Designing a minibinder against a Lachnospiraceae PepSY domain-containing protein

The binder covers an exposed strand of this PepSY domain-containing protein, rich in serine and valine, along with part of a neighbouring helix and loop. All structures and binding changes described here are computed predictions, not measurements.

Target sequence: MKRNKKRYLTGVLLLILATFIYIEAQPYEVVSSSVFSSSDLTETRLYVIMNTLLPAEEASFAKNVISDYQKINGPRGKASYELRLYRTEVHYKLHIEYTVIVCDADGQVL

Starting binder, 63 residues: GLPYYEEYIVKAEDVDDALAYVEGVKERNGYKMKVKKVPAAAVPQADADDADGYYYIIYLYRP

Here is the predicted structure of the unmutated complex.
């Protein structure tokens, strides 16, 4: 491999690494929510940018998101959560959904 | 993105309690609020028992 090709490959690899580090350094973000409340049940849909390219423990992630949401917005009695997950902000803007998780108020996947 | 940050969809009987709650969220975050009355037919989550009823949608917008 010629030296110029090694420098090019090294530069590309460094750019990929820097991009990966940048994404993984970002906290997850709840970009919007839709709350449907009735006398018996509150149904909350959260649109969440995970900011991770790594494999995730979906149940653990969901518990964390729901816990943090409840700290800000308060718990509701009988409640369910629908988490629409996006890997990154680019995926969210392009409508490329990673997965949907439906949970109870304790973050148990239904 | 979406034109609002958060929407709250509630039955007419619960709207006063919902407004009290949402007002707190609005003040903590500096959001703007709008309220709209809609028929149950416009609410896909509506209970079949409330098909002829009305709902209120409380919208919060980022500053």
């Amino acid at each position: 491999m010629k030296r110029n090709k090694k420098r090019y490959l090294t530069g590309v690899l460094l750019l990929i690494l820097a991009t990966f580090i940048y994404i993984e350094a970002q906290p997850y973000e709840v970009v919007s929510s839709s709350v449907f409340s009735s006398s018996d049940l509150t149904e909350t849909r959260l649109y969440v940018i995970m900011n991770t390219l790594l494999p995730a423990e979906e149940a653990s992630f969901a518990k964390n998101v729901i816990s943090d949401y409840q700290k800000i917005n308060g718990p509701r009695g009988k409640a369910s959560y629908e988490l629409r997950l996006y890997r990154t902000e680019v995926h969210y803007k392009l409508h490329i959904e990673y997965t949907v998780i439906v949970c109870d108020a304790d973050g148990q996947v239904l | 993105g979406l034109p609002y940050y958060e929407e709250y969809i509630v039955k007419a009987e619960d709207v006063d309690d919902a407004l009290a709650y949402v007002e707190g969220v609005k003040e903590r975050n500096g959001y703007k609020m709008k309220v709209k009355k809609v028929p149950a037919a416009a609410v896909p989550q509506a209970d079949a028992d409330d098909a002829d009823g009305y709902y209120y949608i409380i919208y919060l917008y980022r500053p």

At the start, the binder's first strand pairs through its backbone with target Ser33, Val35 and Ser37. Binder Ile9, Val43, Gln45 and Tyr55 gather around target Phe36, while the binder's helix reaches target Ile72, Asn73 and Arg76. Each step edits the reference, meaning the best design so far, and is compared with it. Edits always refer to binder residues.

1. What does p.Glu7Tyr + p.Gln45Phe do, placing aromatic rings in the first strand and a loop? Result: predicted affinity decreases. In the reference, Glu7 hydrogen-bonds to target Ser34 and rests against it, while its backbone pairs with Ser33 and Val35. Gln45 lies against target Phe36. The variant cannot be placed reliably, so its contacts are unknown.

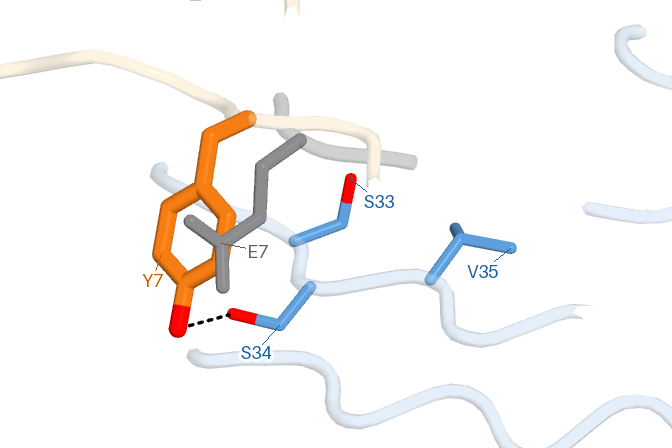
The p.Glu7Tyr edit beside target Ser33, Ser34 and Val35, with the old side chain gray, the new one orange and target residues blue. The close-ups each come from a single predicted structure, whose polar contacts are dashed; the text counts only contacts that most of the models share.

2. How does p.Tyr5Ile + p.Gln45Ala fare? Result: the predicted effect is negative. Tyr5, in the first strand, leans on target Ser32 and pairs with the Ser33 backbone. Isoleucine removes its ring and alanine shortens a neighbour of target Phe36. Lost contact surface is a possible cause, but no dependable pose emerges to confirm it.

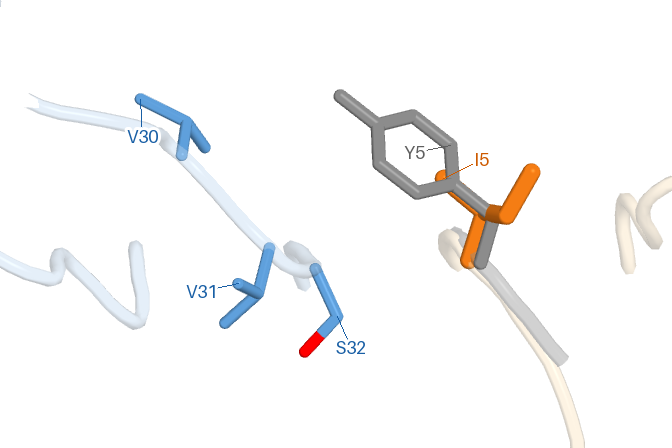
The p.Tyr5Ile edit, overlaid on the earlier design's pose, with target Val30, Val31 and Ser32.

3. What follows from p.Glu7Leu + p.Arg62His? Result: the pair is expected to hurt. Leucine cannot supply the side-chain hydrogen bond that Glu7 makes to target Ser34, whereas Arg62, in a loop, only grazes target Val30. That makes position 7 the likelier cause, though the variant's placement is uncertain.

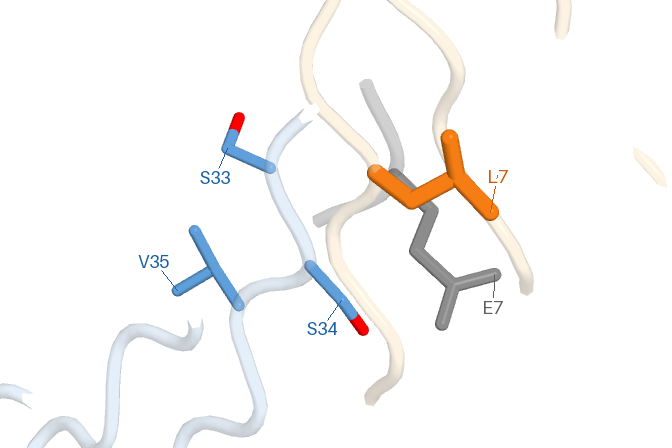
The p.Glu7Leu edit with target Ser33, Ser34 and Val35.

4. How does p.Glu7His + p.Gln45Leu compare? Result: it underperforms in silico, with no trustworthy pose. Histidine can hydrogen-bond, but its ring may present the wrong geometry to target Ser34. The simultaneous change beside target Phe36 prevents a clean attribution.

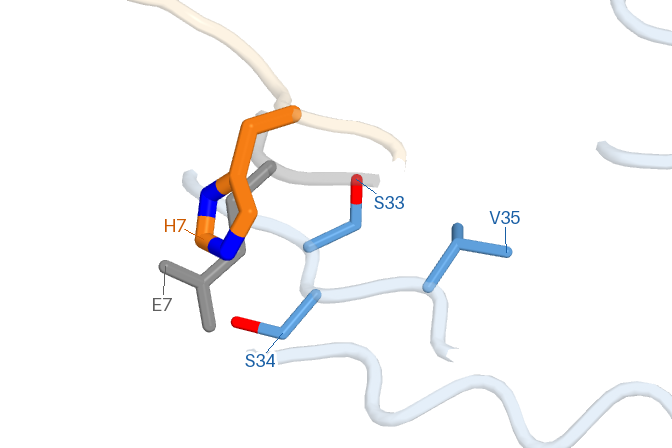
The p.Glu7His edit with target Ser33, Ser34 and Val35.

5. What happens with p.Glu7Phe + p.Asp14Asn? Result: this is predicted to impair binding, and the complex is unresolved. Asp14, in the helix, merely brushes target Ser39. Phenylalanine offers target Ser34 no polar side-chain partner, which seems the more consequential change.

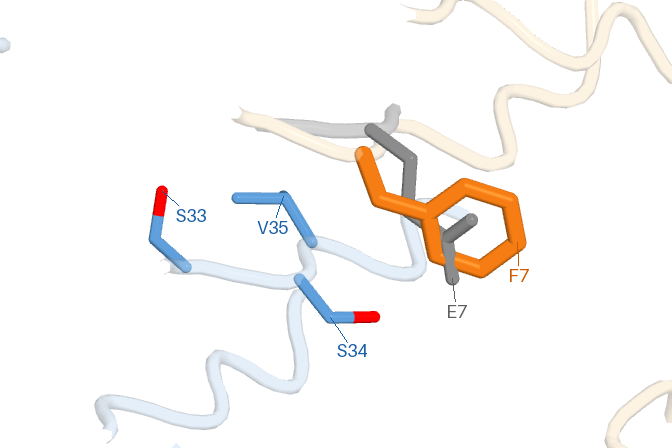
The p.Glu7Phe edit with target Ser33, Ser34 and Val35.

6. What about the adjacent strand edits p.Tyr5Ile + p.Glu6Asn? Result: predicted affinity decreases. The ring against target Ser32 goes, and the shorter asparagine may not reach target Ser33, to which Glu6 hydrogen-bonds. With no reliable pose, both explanations remain guesses.

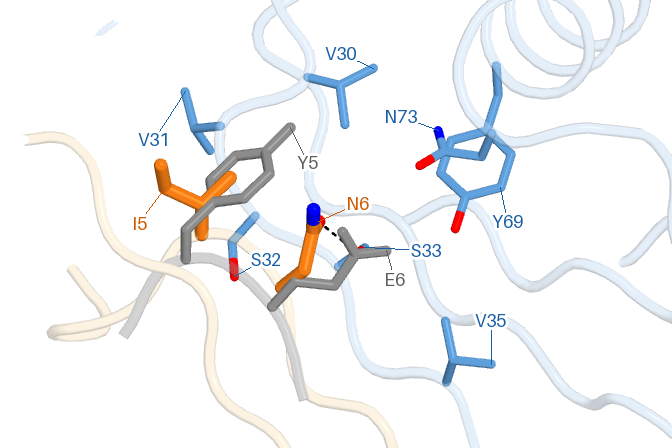
The p.Tyr5Ile + p.Glu6Asn edits with target Val30 to Ser33, Val35, Tyr69 and Asn73.

7. What does p.Tyr5Arg + p.Tyr21Phe do, changing both strand and helix? Result: predicted affinity increases, and this becomes the reference. The binder shifts. Arg5 keeps the pairing with target Ser33, gives up packing on Ser32 for packing on Val31, and hydrogen-bonds to the Val30 and Val31 backbone, while its own backbone bonds to Ser32. A long hydrogen-bond donor plausibly suits such exposed backbone. Phe21, lacking the hydroxyl, loses the bond to the target Asn73 backbone and sits against Ser37 and Arg76. Binder Lys11 also gains backbone pairing with target Ser37. Neither edit can be credited alone.

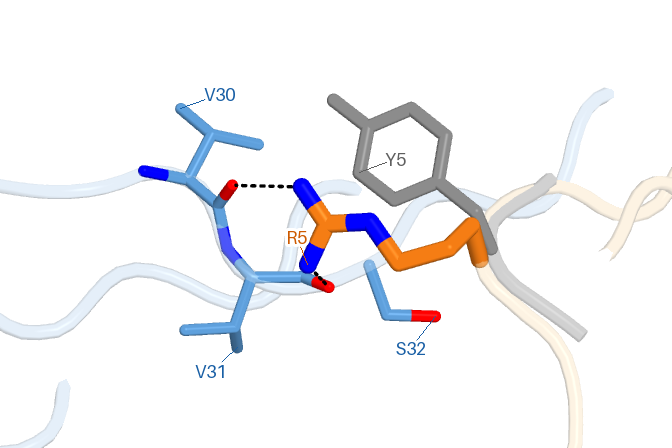
The p.Tyr5Arg edit with target Val30, Val31 and Ser32.

8. How does p.Tyr4Ser + p.Glu7Tyr fare? Result: the predicted effect is strongly negative, and no convincing pose is found. Tyr4, in the opening loop, bonds to target Ser32 through its backbone, which serine could in principle also do. Replacing Glu7 again removes the carboxylate facing target Ser34, although losing the Tyr4 ring may matter too.

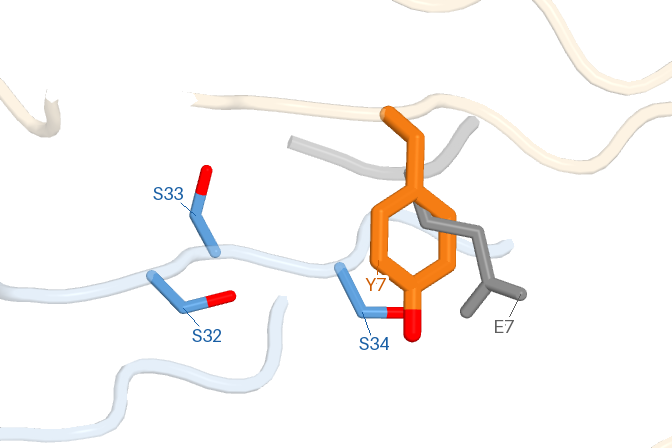
The p.Glu7Tyr edit with target Ser32, Ser33 and Ser34.

9. What comes of p.Glu6Gln + p.Asn29Trp, in the strand and helix respectively? Result: the variant greatly outperforms the reference in silico and replaces it. Glu6 now only skims target Ser33, but Gln6 hydrogen-bonds to both Ser33 and Asn73; its amide can donate as well as accept. Asn29 has no consistent contact, whereas Trp29 covers target Ile72 and bonds to its backbone, a natural pairing for a large ring with a donor NH. The pose moves, bringing binder Leu2 onto target Ile72 and binder Pro3 onto target Val30 and Tyr69. Arg5 loses its bonds to target Val30 and Ser32, and Lys11 its pairing with target Ser37, losses that the gains apparently outweigh.

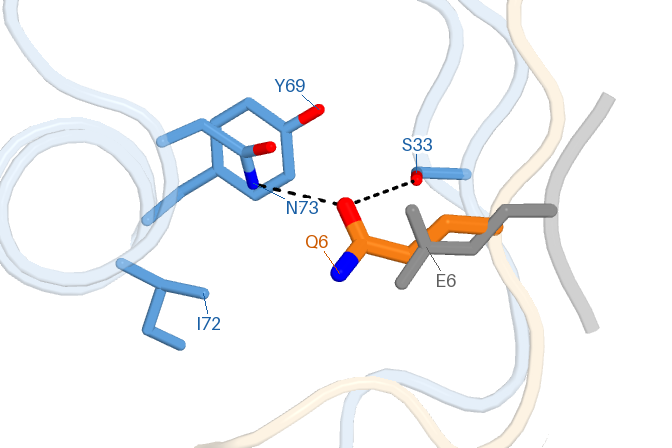
The p.Glu6Gln edit with target Ser33, Tyr69, Ile72 and Asn73.

10. What is the effect of p.Arg5Gln + p.Val43Phe? Result: it is expected to hurt substantially. Arg5 pairs with the backbone of target Val31 and Ser33, but Gln5 keeps only Ser33. Loop residue 43 touches target Phe36 as either valine or phenylalanine. Binder Pro3 leaves target Val30 and Tyr69, and binder Tyr4 trades its hydrogen bond to target Glu29 for packing on Val30, Ser32 and Ser33. The loss may reflect this rearranged N-terminal segment.

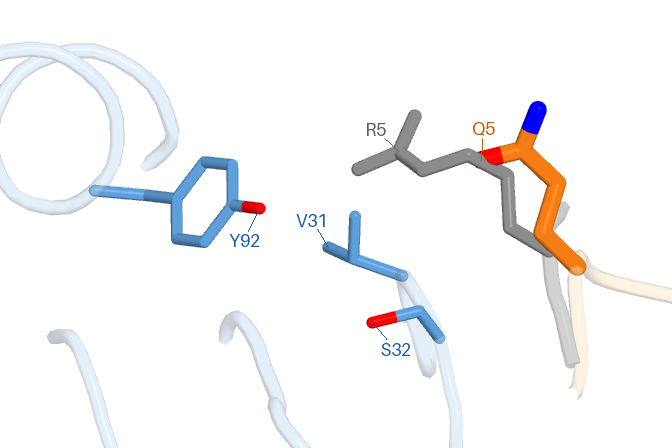
The p.Arg5Gln edit with target Val31, Ser32 and Tyr92.

11. How does p.Trp29Asn + p.Gln45Ala compare? Result: predicted affinity decreases sharply. Asn29 keeps the hydrogen bond to the target Ile72 backbone but no longer packs against that residue, while Ala45 still touches target Phe36. New contacts, from binder Gln6 to target Tyr69 and binder Val25 to target Asn73, do not compensate. This suggests that tryptophan's nonpolar bulk matters, though Ala45 may share the cost.

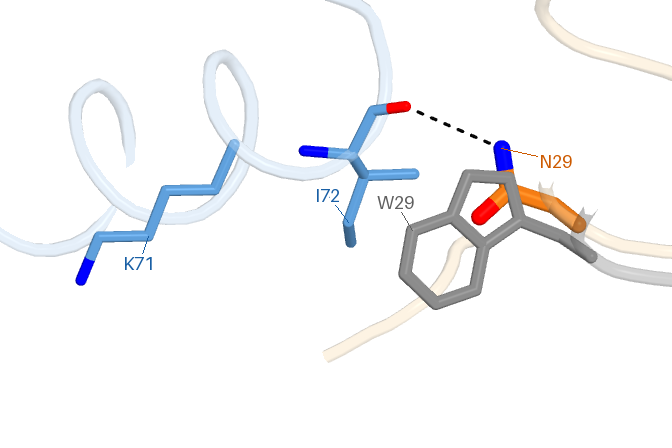
The p.Trp29Asn edit with target Lys71 and Ile72.

12. What does p.Gly1Ser + p.Gly24Ser do, at the N-terminus and in the helix? Result: it is predicted to improve binding and is carried forward. Gly1 offers only a backbone hydrogen bond to target Tyr28. Ser1 nestles against Tyr28 and bonds to the backbone of both Tyr28 and Val30, so its small hydroxyl side chain may secure the chain end. Position 24 has no lasting target contact either way, though an effect on the helix is possible.

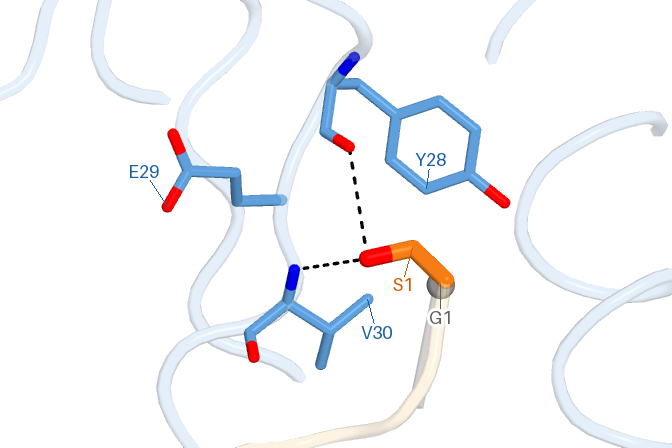
The p.Gly1Ser edit with target Tyr28, Glu29 and Val30.

13. What follows from p.Ser1Gly + p.Arg5Met? Result: the variant underperforms badly in silico. Gly1 only grazes target Tyr28, Val30 and Ile72, and binder Tyr4 loses its backbone pairing with target Val30. Met5 preserves the pairing with target Val31 and Ser33 and adds contact with Ser32, while binder Gln6 gains a bond to target Tyr69. The contacts point to a loosened N-terminus, but removing arginine's charge may also contribute.

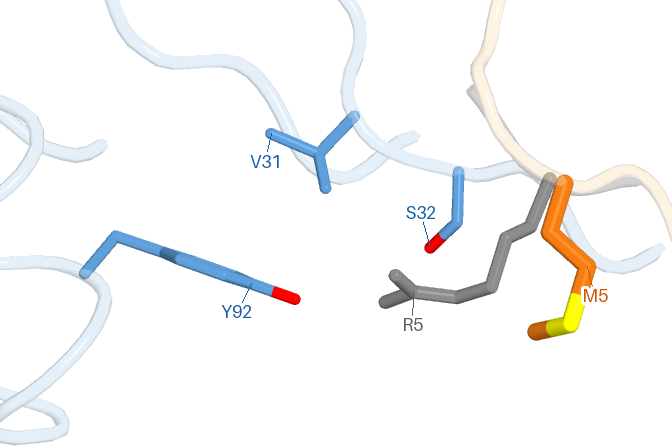
The p.Arg5Met edit with target Val31, Ser32 and Tyr92.

14. What happens with p.Glu7Thr + p.Tyr55Arg? Result: it is predicted to impair binding severely, leaving no credible pose. Threonine is polar but may be too short to replace Glu7 at target Ser34. In the third strand, arginine substitutes a charge for the ring that Tyr55 sets against target Phe36. Either could be responsible.

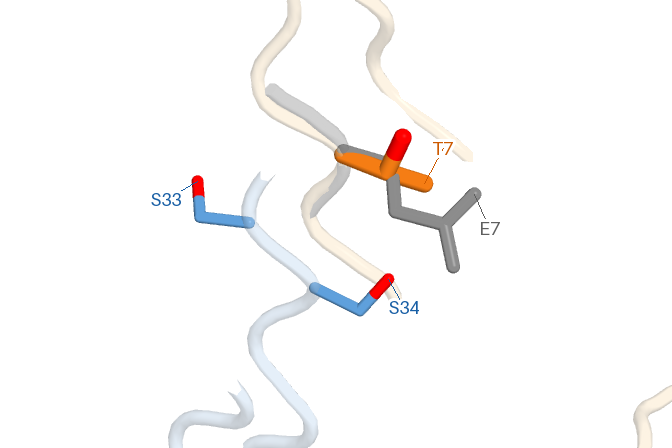
The p.Glu7Thr edit with target Ser33 and Ser34.

15. How does p.Pro3Asp + p.Arg5Gln fare? Result: the predicted effect is large and negative. Pro3 packs on target Val30 and Tyr69, while Asp3 makes no stable contact, as might be expected of a charge at a nonpolar patch. Gln5 again loses the pairing with target Val31. Binder Ser1 releases target Tyr28 and Val30, and binder Tyr4 unpairs from Val30, so the N-terminal segment appears to peel away.

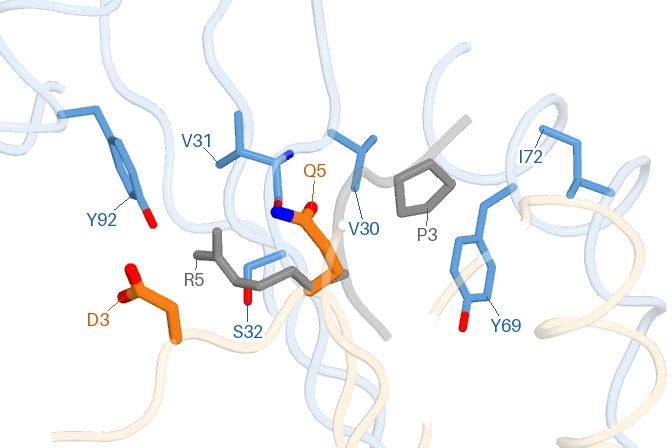
The p.Pro3Asp + p.Arg5Gln edits with target Val30 to Ser32, Tyr69, Ile72 and Tyr92.

16. What about p.Glu7Val + p.Ile9Met, both in the first strand? Result: predicted affinity decreases steeply, and the binder's position is uncertain. Valine favors strands but has no side-chain hydrogen bond to offer target Ser34. Ile9 pairs with target Val35 and Ser37 and rests on Phe36, where flexible methionine may fit less firmly.

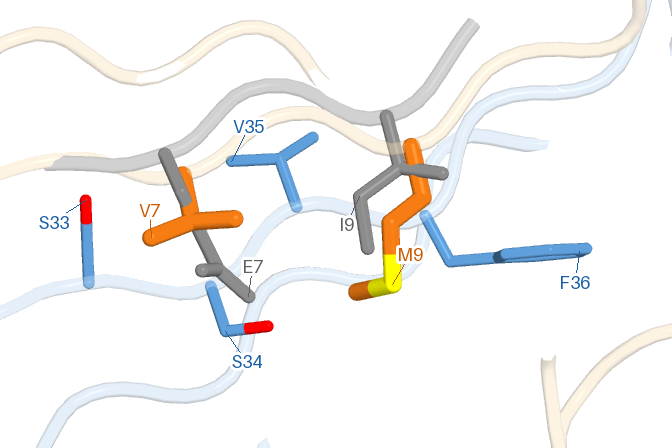
The p.Glu7Val + p.Ile9Met edits with target Ser33, Ser34, Val35 and Phe36.

17. What does p.Pro3Ser + p.Val25Phe do? Result: it is expected to hurt greatly, and no reliable complex emerges. Serine removes the rigid ring that meets target Val30 and Tyr69. Val25, in the helix, lightly touches target Ile72 and Asn73, and phenylalanine might crowd that space.

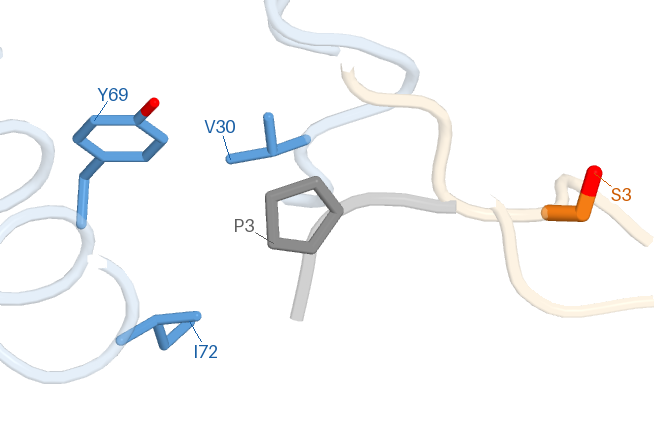
The p.Pro3Ser edit, overlaid on the earlier design's pose, with target Val30, Tyr69 and Ile72.

The best design is the one from step 12, carrying p.Gly1Ser + p.Tyr5Arg + p.Glu6Gln + p.Tyr21Phe + p.Gly24Ser + p.Asn29Trp. It far outperforms the start in silico, and its interface is modelled with confidence.

Final sequence: SLPYRQEYIVKAEDVDDALAFVESVKERWGYKMKVKKVPAAAVPQADADDADGYYYIIYLYRP

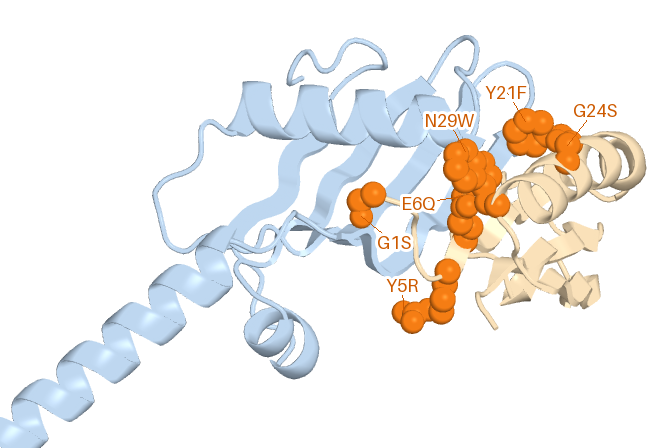
The whole final complex, with the target pale blue, the binder pale orange and side chains that differ from the start as orange spheres.

The predictions favor a binder whose residues 4 to 9 pair with the target strand from Val30 to Ser37, with polar side chains facing its serines: Gln6 for target Ser33 and Asn73, and Glu7 for target Ser34. They favor arginine at position 5, although its contacts do not fully explain why. At the N-terminus, they favor a small hydroxyl at position 1 for target Tyr28 and Val30, and proline at position 3 for target Val30 and Tyr69. Nonpolar surface from Trp29 and Leu2 covers target Ile72, Phe21 meets target Asn73 and Arg76, and Ile9, Val43, Gln45 and Tyr55 surround target Phe36.

Because edits come in pairs, these preferences are inferences. Within that limit, the predictions argue against replacing Glu7 with aromatic, aliphatic or short polar residues, putting a small polar or charged residue at position 3, swapping out Arg5, or shrinking Trp29.